# Mutating an antibody Fv against an HPr domain-containing protein

The starting design is an antibody Fv whose heavy and light chains sit side by side on the target, an HPr domain-containing protein from Lachnospiraceae. All structures and binding effects here are computed rather than measured, and they may be mistaken.

Target sequence: MGVKVLLDSVEKVRDFIDITRSAPYDIDLISGRNTYLDAKSLLGVLSCDCRKPLLLDVHAELEERAEFMSRIEKYVVA

Starting design: VH: QVQLQQSGAELMKPGASVKISCKATGYTFTSYKMAWVKQRPGHGLEWIGEIYPRRGYANYNEKFKGKATFTADTSSNTAYMQLSSLTSEDSAVYYCARRQRSSSALDYWGQGTTLTVSS VL: DIQMTQTTSSLSASLGDRVTISCRASQDIYYSLNWYQQKPDGTVKLLIYYAKDLQSGVPSRFSGSGSGTDYSLTISNLEQEDIATYFCQQTELLPYTFGGGTKLEIK

Predicted starting complex, target first:
């Protein structure tokens, strides 16, 4: 379900947002147990501690999810 | 075809609690976040927060933490908002609204539920 | 919190007119701005999302523009059914916030 990404520079965040904003589905950043932020929001992502991996919840079906994962592959950790 | 049908108007006394329902039809309830919005004359629209029914995740506007609690019943495709410790400040029209999957926008709104809290 | 300001609280215009409703954010919101129409009976519809993208089923006489902190909704060729209150909303930073609304009247 979730995937971890590392976005430890402003350049990486901007490039990542270009990918997430093009997606026709929700993508959440999971913050704490019951809190989430919009992964399409530049200020939302920058408000996270980007020095650490961020957990994403990609609200896509299998084929679309695989496409998204391919586009963000260089940010994925673990 | 998408419809959000809210429960009817409520007249409540201060200190009570109320639970407003929002029944969703015409789409896959668990695939979309549901937002709640407060409207009072002179205060415009206020975003209370949202819930993702599939996961049970909720985001609350800090102003409404402790006041509002969101739940969702995926077996009945119904979202709920409970308001506790009612005061006259809680008198308002409350909307549920579906959040688009592709954006942050609220593309379908319920008809609104009027809450009156009288002393 | 990001404050959203609609300086004009009401507008009067004639049928066929072009009207522009302004919305200003207290800080850059990077196009994360939506426009809504609330009819007098309380019915709310999404018009524009992501500053300029027209929602399906919304007439093309509605358009959105702007960037940074300054955004606008334009209604060309004003029609009777456009009598409503118009709200902007930012969704760049929690808590999401709405402008105070602009009531549009004909004549």
């Amino acid at each position: 379900m979730g995937v971890k990404v590392l976005l430890d520079s402003v350049e990486k965040v901007r490039d990542f947002i270009d990918i997430t904003r093009s997606a026709p589905y929700d993508i959440d950043l999971i913050s704490g147990r019951n809190t989430y932020l919009d992964a399409k929001s530049l200020l939302g992502v920058l408000s996270c501690d980007c020095r650490k991996p961020l957990l994403l919840d990609v609200h896509a079906e299998l084929e679309e999810r695989a496409e998204f994962m391919s586009r963000i592959e260089k940010y994925v950790v673990a | 075809q998408v419809q959000l049908q809210q429960s009817g108007a409520e007249l409540m006394k201060p200190g009570a609690s109320v639970k407003i329902s929002c029944k969703a039809t015409g789409y896959t309830f668990t695939s979309y976040k549901m937002a709640w919005v407060k409207q009072r004359p002179g205060h415009g629209l206020e975003w209370i927060g949202e819930i993702y029914p599939r996961r049970g995740y909720a985001n609350y506007n800090e102003k409404f933490k402790g006041k509002a609690t969101f739940t969702a019943d995926t077996s009945s495709n119904t979202a709920y908002m409970q308001l506790s410790s009612l005061t006259s400040e809680d008198s308002a029209v409350y909307y549920c609204a579906r959040r688009q999957r592709s954006s942050s926008a609220l593309d379908y709104w319920g008809q609104g539920t009027t809450l009156t809290v009288s002393s | 919190d990001i404050q959203m300001t609609q300086t004009t609280s009401s507008l009067s215009a004639s049928l066929g007119d072009r009207v522009t409703i302004s919305c200003r954010a207290s800080q850059d919101i990077y196009y994360s701005l939506n426009w809504y129409q609330q009819k007098p009976d309380g019915t709310v519809k999404l018009l524009i999302y992501y500053a300029k993208d027209l929602q399906s089923g919304v007439p093309s006489r509605f358009s959105g523009s702007g960037s940074g902190t300054d955004y606008s909704l334009t209604i060309s060729n004003l029609e009777q059914e456009d009598i409503a209150t118009y709200f902007c909303q930012q969704t760049e930073l929690l808590p999401y916030t709405f402008g105070g609304g602009t009531k549009l009247e004909i004549k």

Numbering is sequential along each chain, and binder residues are labelled heavy or light. The heavy chain faces an acidic surface, where heavy K33, R55 and R99 form salt bridges with target D28, D57 and D38, respectively. Heavy CDR-H2 also lies against target Y36 and H59, while CDR-H3 runs along target P24 to D26. The light chain covers target L42 and L43 and reaches target R21 and S41.

Each variant is compared with the parent, the best design up to that point.

## Heavy A58I + light Y30F

With heavy A58I + light Y30F in place, predicted binding rises. Position 58, in heavy CDR-H2, trades a backbone hydrogen bond with target N34 for a glancing contact with target Y36. In CDR-L1, light F30 still rests on target L42 and L43, a natural setting for a nonpolar ring, and its backbone now bonds to target R21. Hydrogen bonds also appear from heavy Y57 to target D57 and from light S32 to target R21. This variant cannot separate the two mutations, and both pass into the new parent.

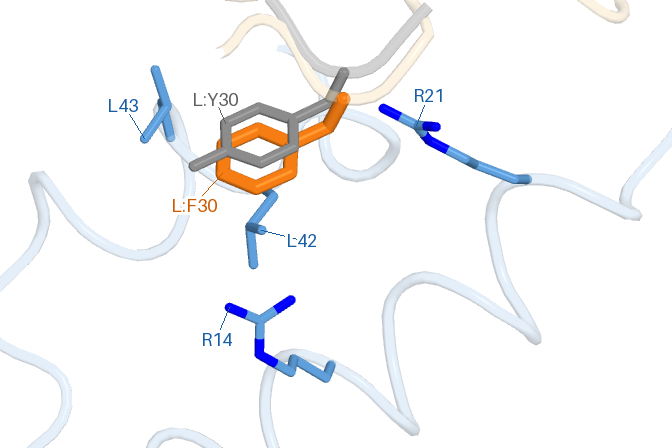
Light Y30F near target R14, R21, L42 and L43, with the old side chain gray, the new one orange and target residues blue. Throughout, dashed lines are the polar contacts of just the one model drawn; only those that persist from model to model count as bonds in the text.

## Heavy S104L

Against the parent, heavy S104L is computed to be far worse. This CDR-H3 serine has no stable contact, whereas leucine presses against target D38 and K40. Heavy R99 gains a salt bridge with target D26, but heavy S102 leaves target P24. A greasy side chain probably suits these charged neighbours poorly. The parent is kept.

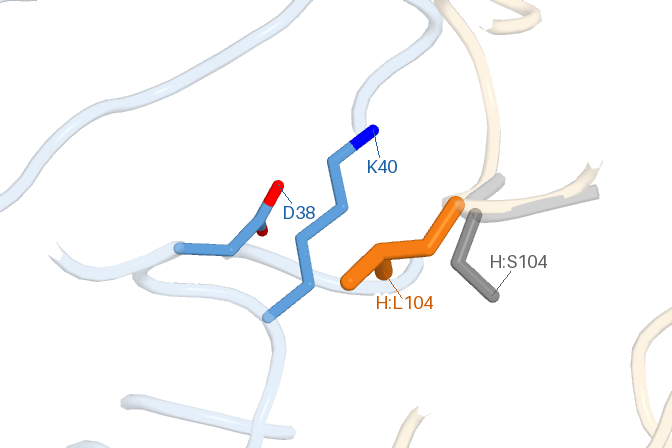
Heavy S104L beside target D38 and K40.

## Heavy Q100Y

Variant heavy Q100Y behaves in the model as a severely compromised binder. Both side chains only graze target D26, and heavy S104 gains a hydrogen bond to target D38. These contacts do not explain the loss, and the mutation is dropped.

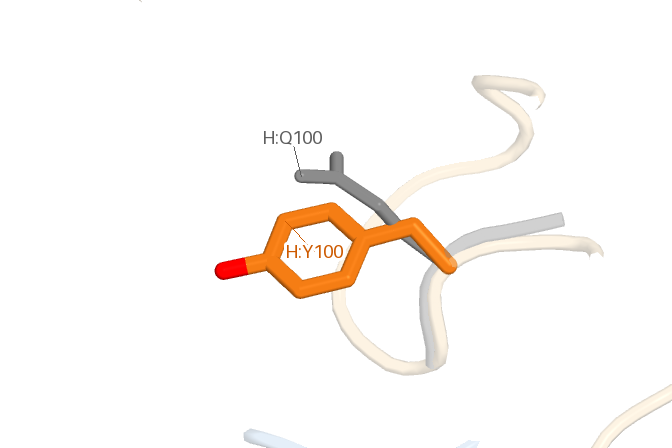
Heavy Q100Y, with no target residue close enough to be drawn.

## Heavy Y52F

If heavy Y52F is introduced, the target is expected to find the binder a tighter partner. Either ring lies against target H59. The tyrosine's initial hydrogen bond to that histidine is already absent in the parent, so its hydroxyl appears dispensable. Heavy K33 also gains a salt bridge with target D26, which may contribute. The mutation is carried forward.

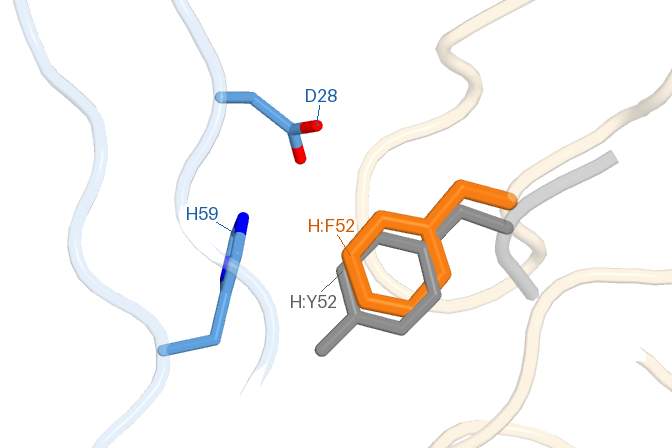
Heavy Y52F near target D28 and H59.

## Heavy S104L with heavy F52 present

On the updated parent, the heavy S104L variant's predicted affinity sinks. Leucine again meets target D38 and K40. New contacts form, including salt bridges from heavy K33 to target D38 and heavy R99 to target D26. However, heavy R101 loses its backbone bond with target D26, and heavy S102 lets go of target P24 and K40. The extra bulk seems to disturb how CDR-H3 sits, and serine stays.

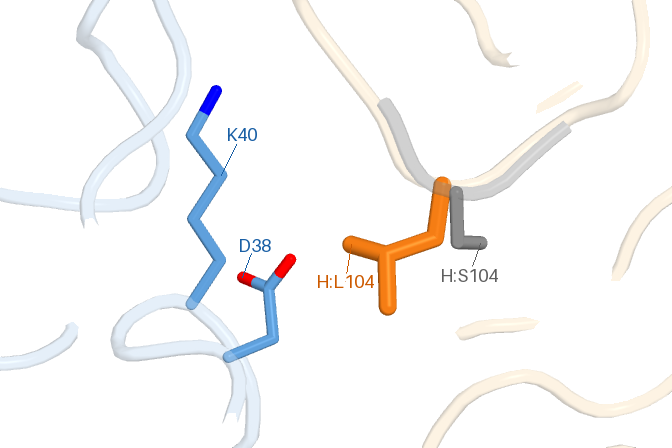
Heavy S104L on the updated parent, with target D38 and K40.

## Heavy Y57A + heavy R99K

With heavy Y57A + heavy R99K, modelled binding falls. Heavy Y57 spreads over target I30, N34, Y36 and D57 and hydrogen-bonds to the aspartate, while alanine reaches only target Y36. Lysine at heavy 99 keeps the positive charge but not the salt bridge with target D38, which bonds to heavy S104 instead. Either loss could be responsible, and neither mutation is kept.

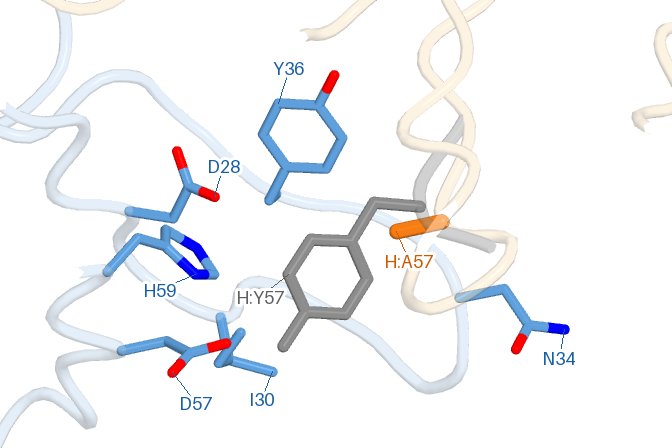
Heavy Y57A with target D28, I30, N34, Y36, D57 and H59.

## Heavy E50Q

Heavy E50Q comes out better than the parent in the calculation. The CDR-H2 glutamate touches and hydrogen-bonds to target Y36, while glutamine makes no lasting contact. Heavy K33 loses target D26 and Y36, heavy Y57 shifts from target I30 to D28, and light E92 adds a hydrogen bond to target S41. Removing a negative charge near an acidic surface plausibly outweighs the lost contacts. This variant becomes the parent.

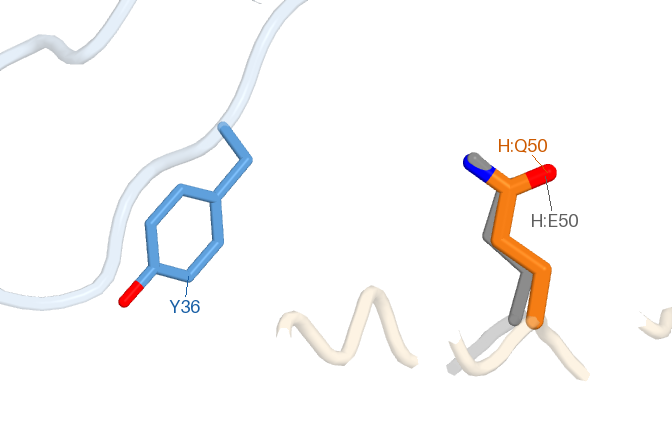
Heavy E50Q beside target Y36.

## Heavy Q100P

Variant heavy Q100P is predicted to be a weaker binder. Proline, like glutamine, only brushes target D26. Heavy R99 gains a salt bridge with that aspartate and light Y50 leans on target R21, but light F30, S32 and E92 all lose polar contacts with target R21. Since tyrosine also fares badly here, glutamine may help shape CDR-H3, and it is retained.

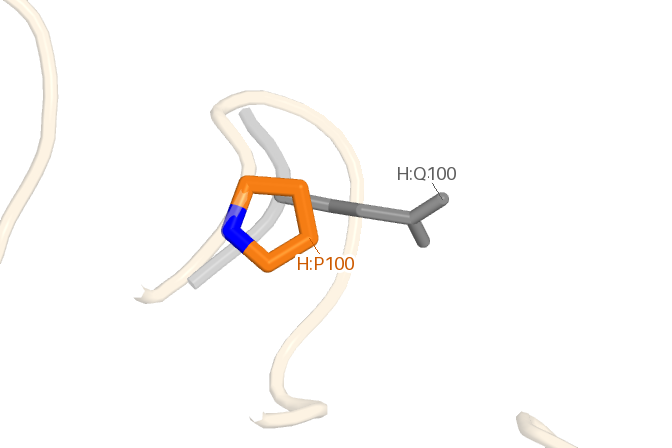
Heavy Q100P, with no target residue near enough to appear.

## Heavy F52L + light F30Y

Given heavy F52L + light F30Y, the target should find an essentially unchanged partner, according to the model. Leucine takes over the contact with target H59, although heavy R55 slips off that histidine. Light Y30 preserves the contacts with target R21, L42 and L43. Both swaps look conservative, and the parent stands.

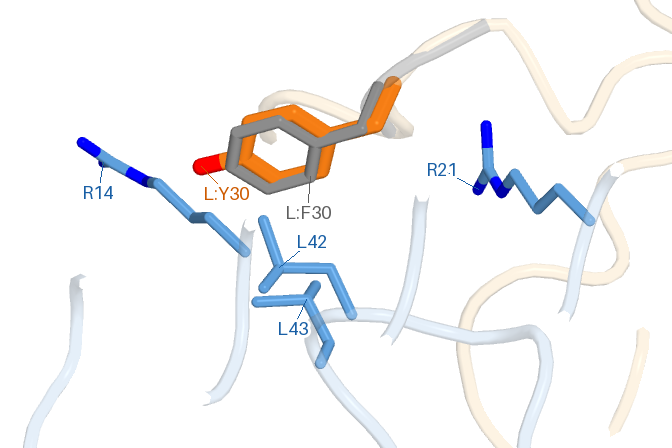
Light F30Y with target R14, R21, L42 and L43.

## Heavy K33N

The heavy K33N variant's predicted affinity drops far below the parent's. The CDR-H1 lysine forms a salt bridge with target D28, which a shorter, neutral asparagine cannot reproduce. The model finds no dependable placement for this variant, so its contacts cannot be read. The charge pair is probably an anchor, and lysine stays.

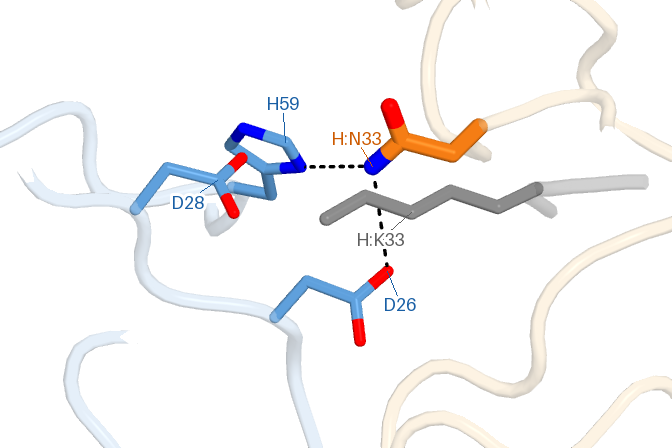
Heavy K33N near target D26, D28 and H59.

## Heavy Y57I + light Y50W

With heavy Y57I + light Y50W in place, computed binding declines. Isoleucine holds on to target Y36 but gives up the tyrosine's contact with target D28 and its hydrogen bond to target D57. In CDR-L2, tryptophan lies against target R21 and K40, which light Y50 only skims. Light E92 also loses a bond to target S41. Both variants lacking heavy Y57 do worse, suggesting that it matters, but each carries a second mutation. The pair is discarded.

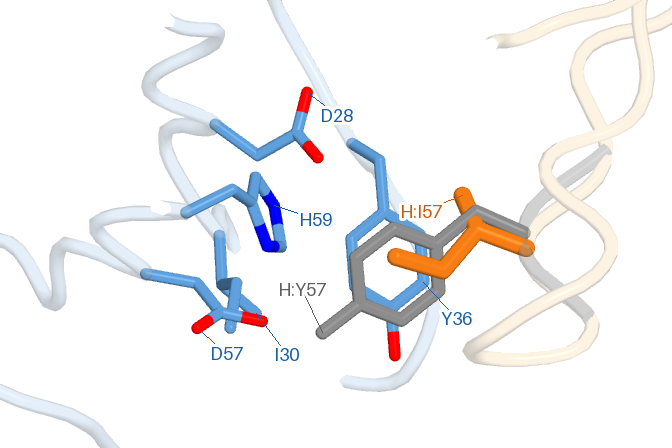
Heavy Y57I with target D28, I30, Y36, D57 and H59.

## Heavy F52D

Heavy F52D is computed to be about equivalent to the parent. Aspartate gives up the contact with target H59 and sits near the like charge of target D28, while light E92 loses some contact with target L42. Meanwhile heavy R54 forms a salt bridge with target E61, and heavy R55 lies against target D57 and bonds to target H59. These arginines may offset the cost. Phenylalanine remains.

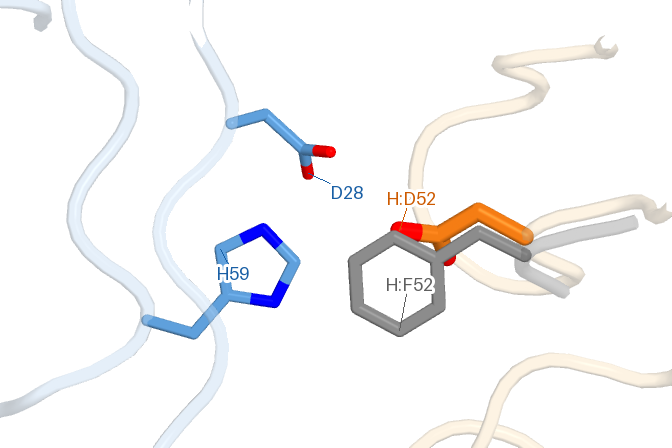
Heavy F52D near target D28 and H59.

## Heavy R99F

Variant heavy R99F is modelled as a much poorer binder. The salt bridge with target D38 disappears, and phenylalanine finds no stable partner. Heavy S104 bonds to target D38 instead, and light E92 loses some contact with target L42. Together with the lysine variant, this suggests that the site favors arginine's reach and charged, hydrogen-bonding tip. Arginine is kept.

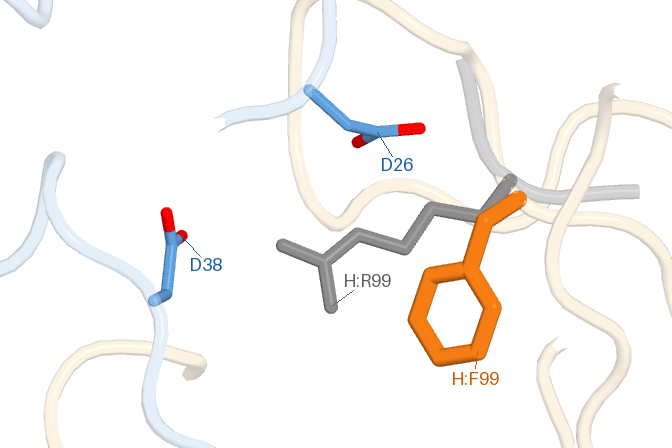
Heavy R99F with target D26 and D38.

## Light E92L

If light E92L is built in, the target is predicted to find a far looser partner. In the parent, this CDR-L3 glutamate forms a salt bridge with target R21, lies along target S41 to L43, and hydrogen-bonds to the serine and the backbone of both leucines. A leucine side chain can make none of these polar interactions, which probably explains the loss. The variant yields no reliable bound structure and is set aside.

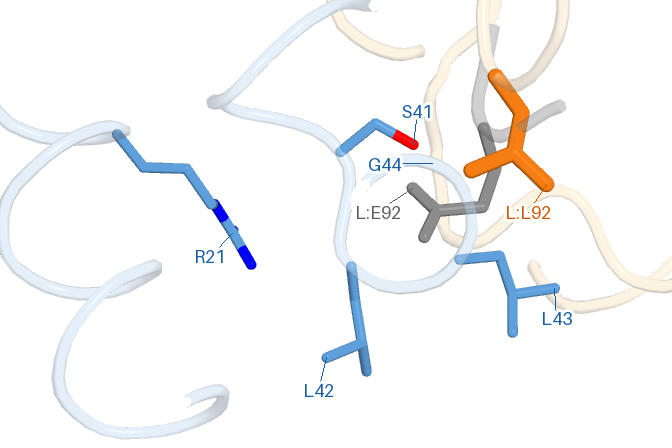
Light E92L with target R21, S41, L42, L43 and G44.

## Heavy R101Y

The heavy R101Y variant's predicted affinity stays about level with the parent's. Tyrosine lies along target P24, Y25 and D26 and keeps the backbone bond to target K40, but loses the arginine's bonds to the backbone of target D26 and H59. Heavy S102 releases target P24 and K40, light E92 eases off target L42, and heavy R99 gains a salt bridge with target D26. Gains and losses apparently balance, so the parent is unchanged.

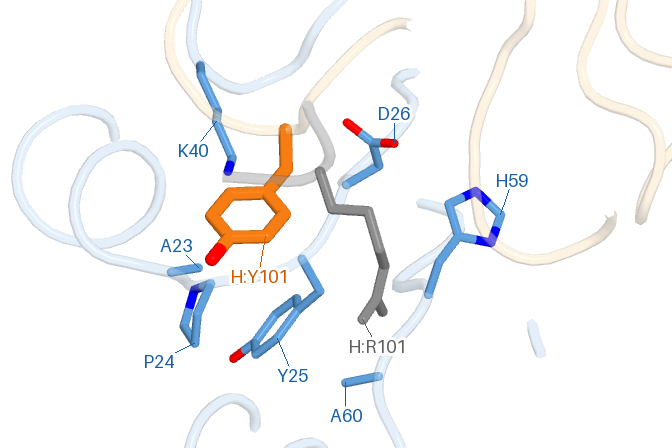
Heavy R101Y with target A23 to D26, K40, H59 and A60.

## Light F30Y

With light F30Y alone, predicted binding holds about level. Either ring covers target L42 and L43, and the backbone bond to target R21 persists. This hints that heavy A58I drives the first variant's gain, but it is never tested alone and the parent has since changed. Phenylalanine stays.

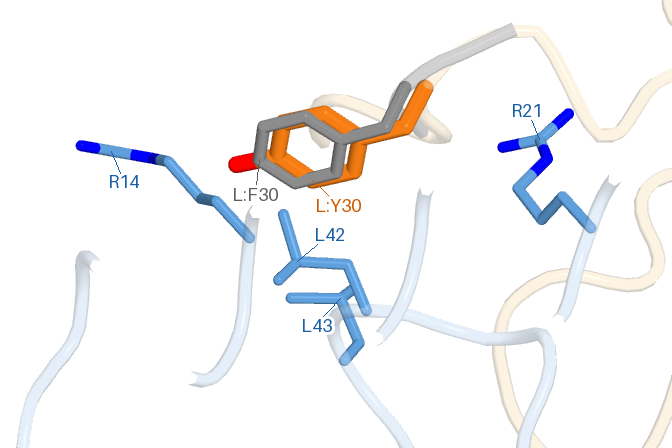
Light F30Y as a single mutation, with target R14, R21, L42 and L43.

## Heavy E50Q + Y52F + A58I + light Y30F

The best design overall combines these four mutations. It is predicted to bind far better than the starting design, and its interface is modelled with confidence.

Final design: VH: QVQLQQSGAELMKPGASVKISCKATGYTFTSYKMAWVKQRPGHGLEWIGQIFPRRGYINYNEKFKGKATFTADTSSNTAYMQLSSLTSEDSAVYYCARRQRSSSALDYWGQGTTLTVSS VL: DIQMTQTTSSLSASLGDRVTISCRASQDIFYSLNWYQQKPDGTVKLLIYYAKDLQSGVPSRFSGSGSGTDYSLTISNLEQEDIATYFCQQTELLPYTFGGGTKLEIK

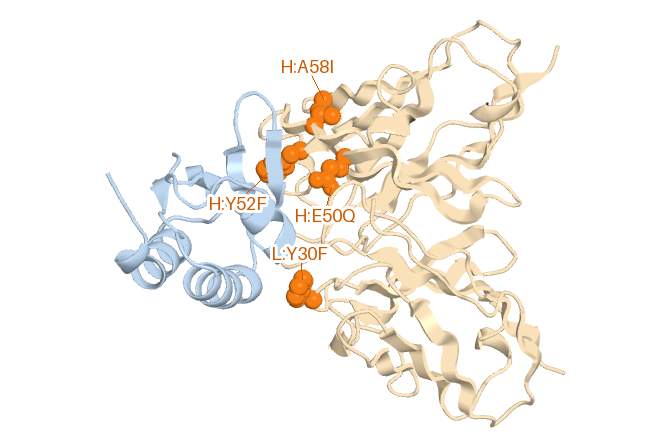
The whole final complex, with the target pale blue, the binder pale orange and side chains that differ from the start as orange spheres.

## What this target wants from a binder

The predictions favor positive charges facing the target's aspartates, above all lysine at heavy 33 for target D28 and arginine at heavy 99 for target D38. Heavy R55 pairs with target D57, though it is never mutated. Nearby, they favor neutral glutamine over glutamate at heavy 50 and, less certainly, tyrosine at heavy 57 to span target Y36 and D57.

On the light chain, they favor glutamate at 92 to engage target R21, S41 and the adjoining backbone. Either phenylalanine or tyrosine at light 30 can cover target L42 and L43.

Heavy 52 is tolerant, although phenylalanine is predicted to beat tyrosine, and heavy 101 accepts arginine or tyrosine. The predictions argue against removing the charges at heavy 33, heavy 99 or light 92, placing leucine at heavy 104, or replacing heavy Q100 with tyrosine or proline. Those last two positions show that a residue with little target contact may still be costly to change.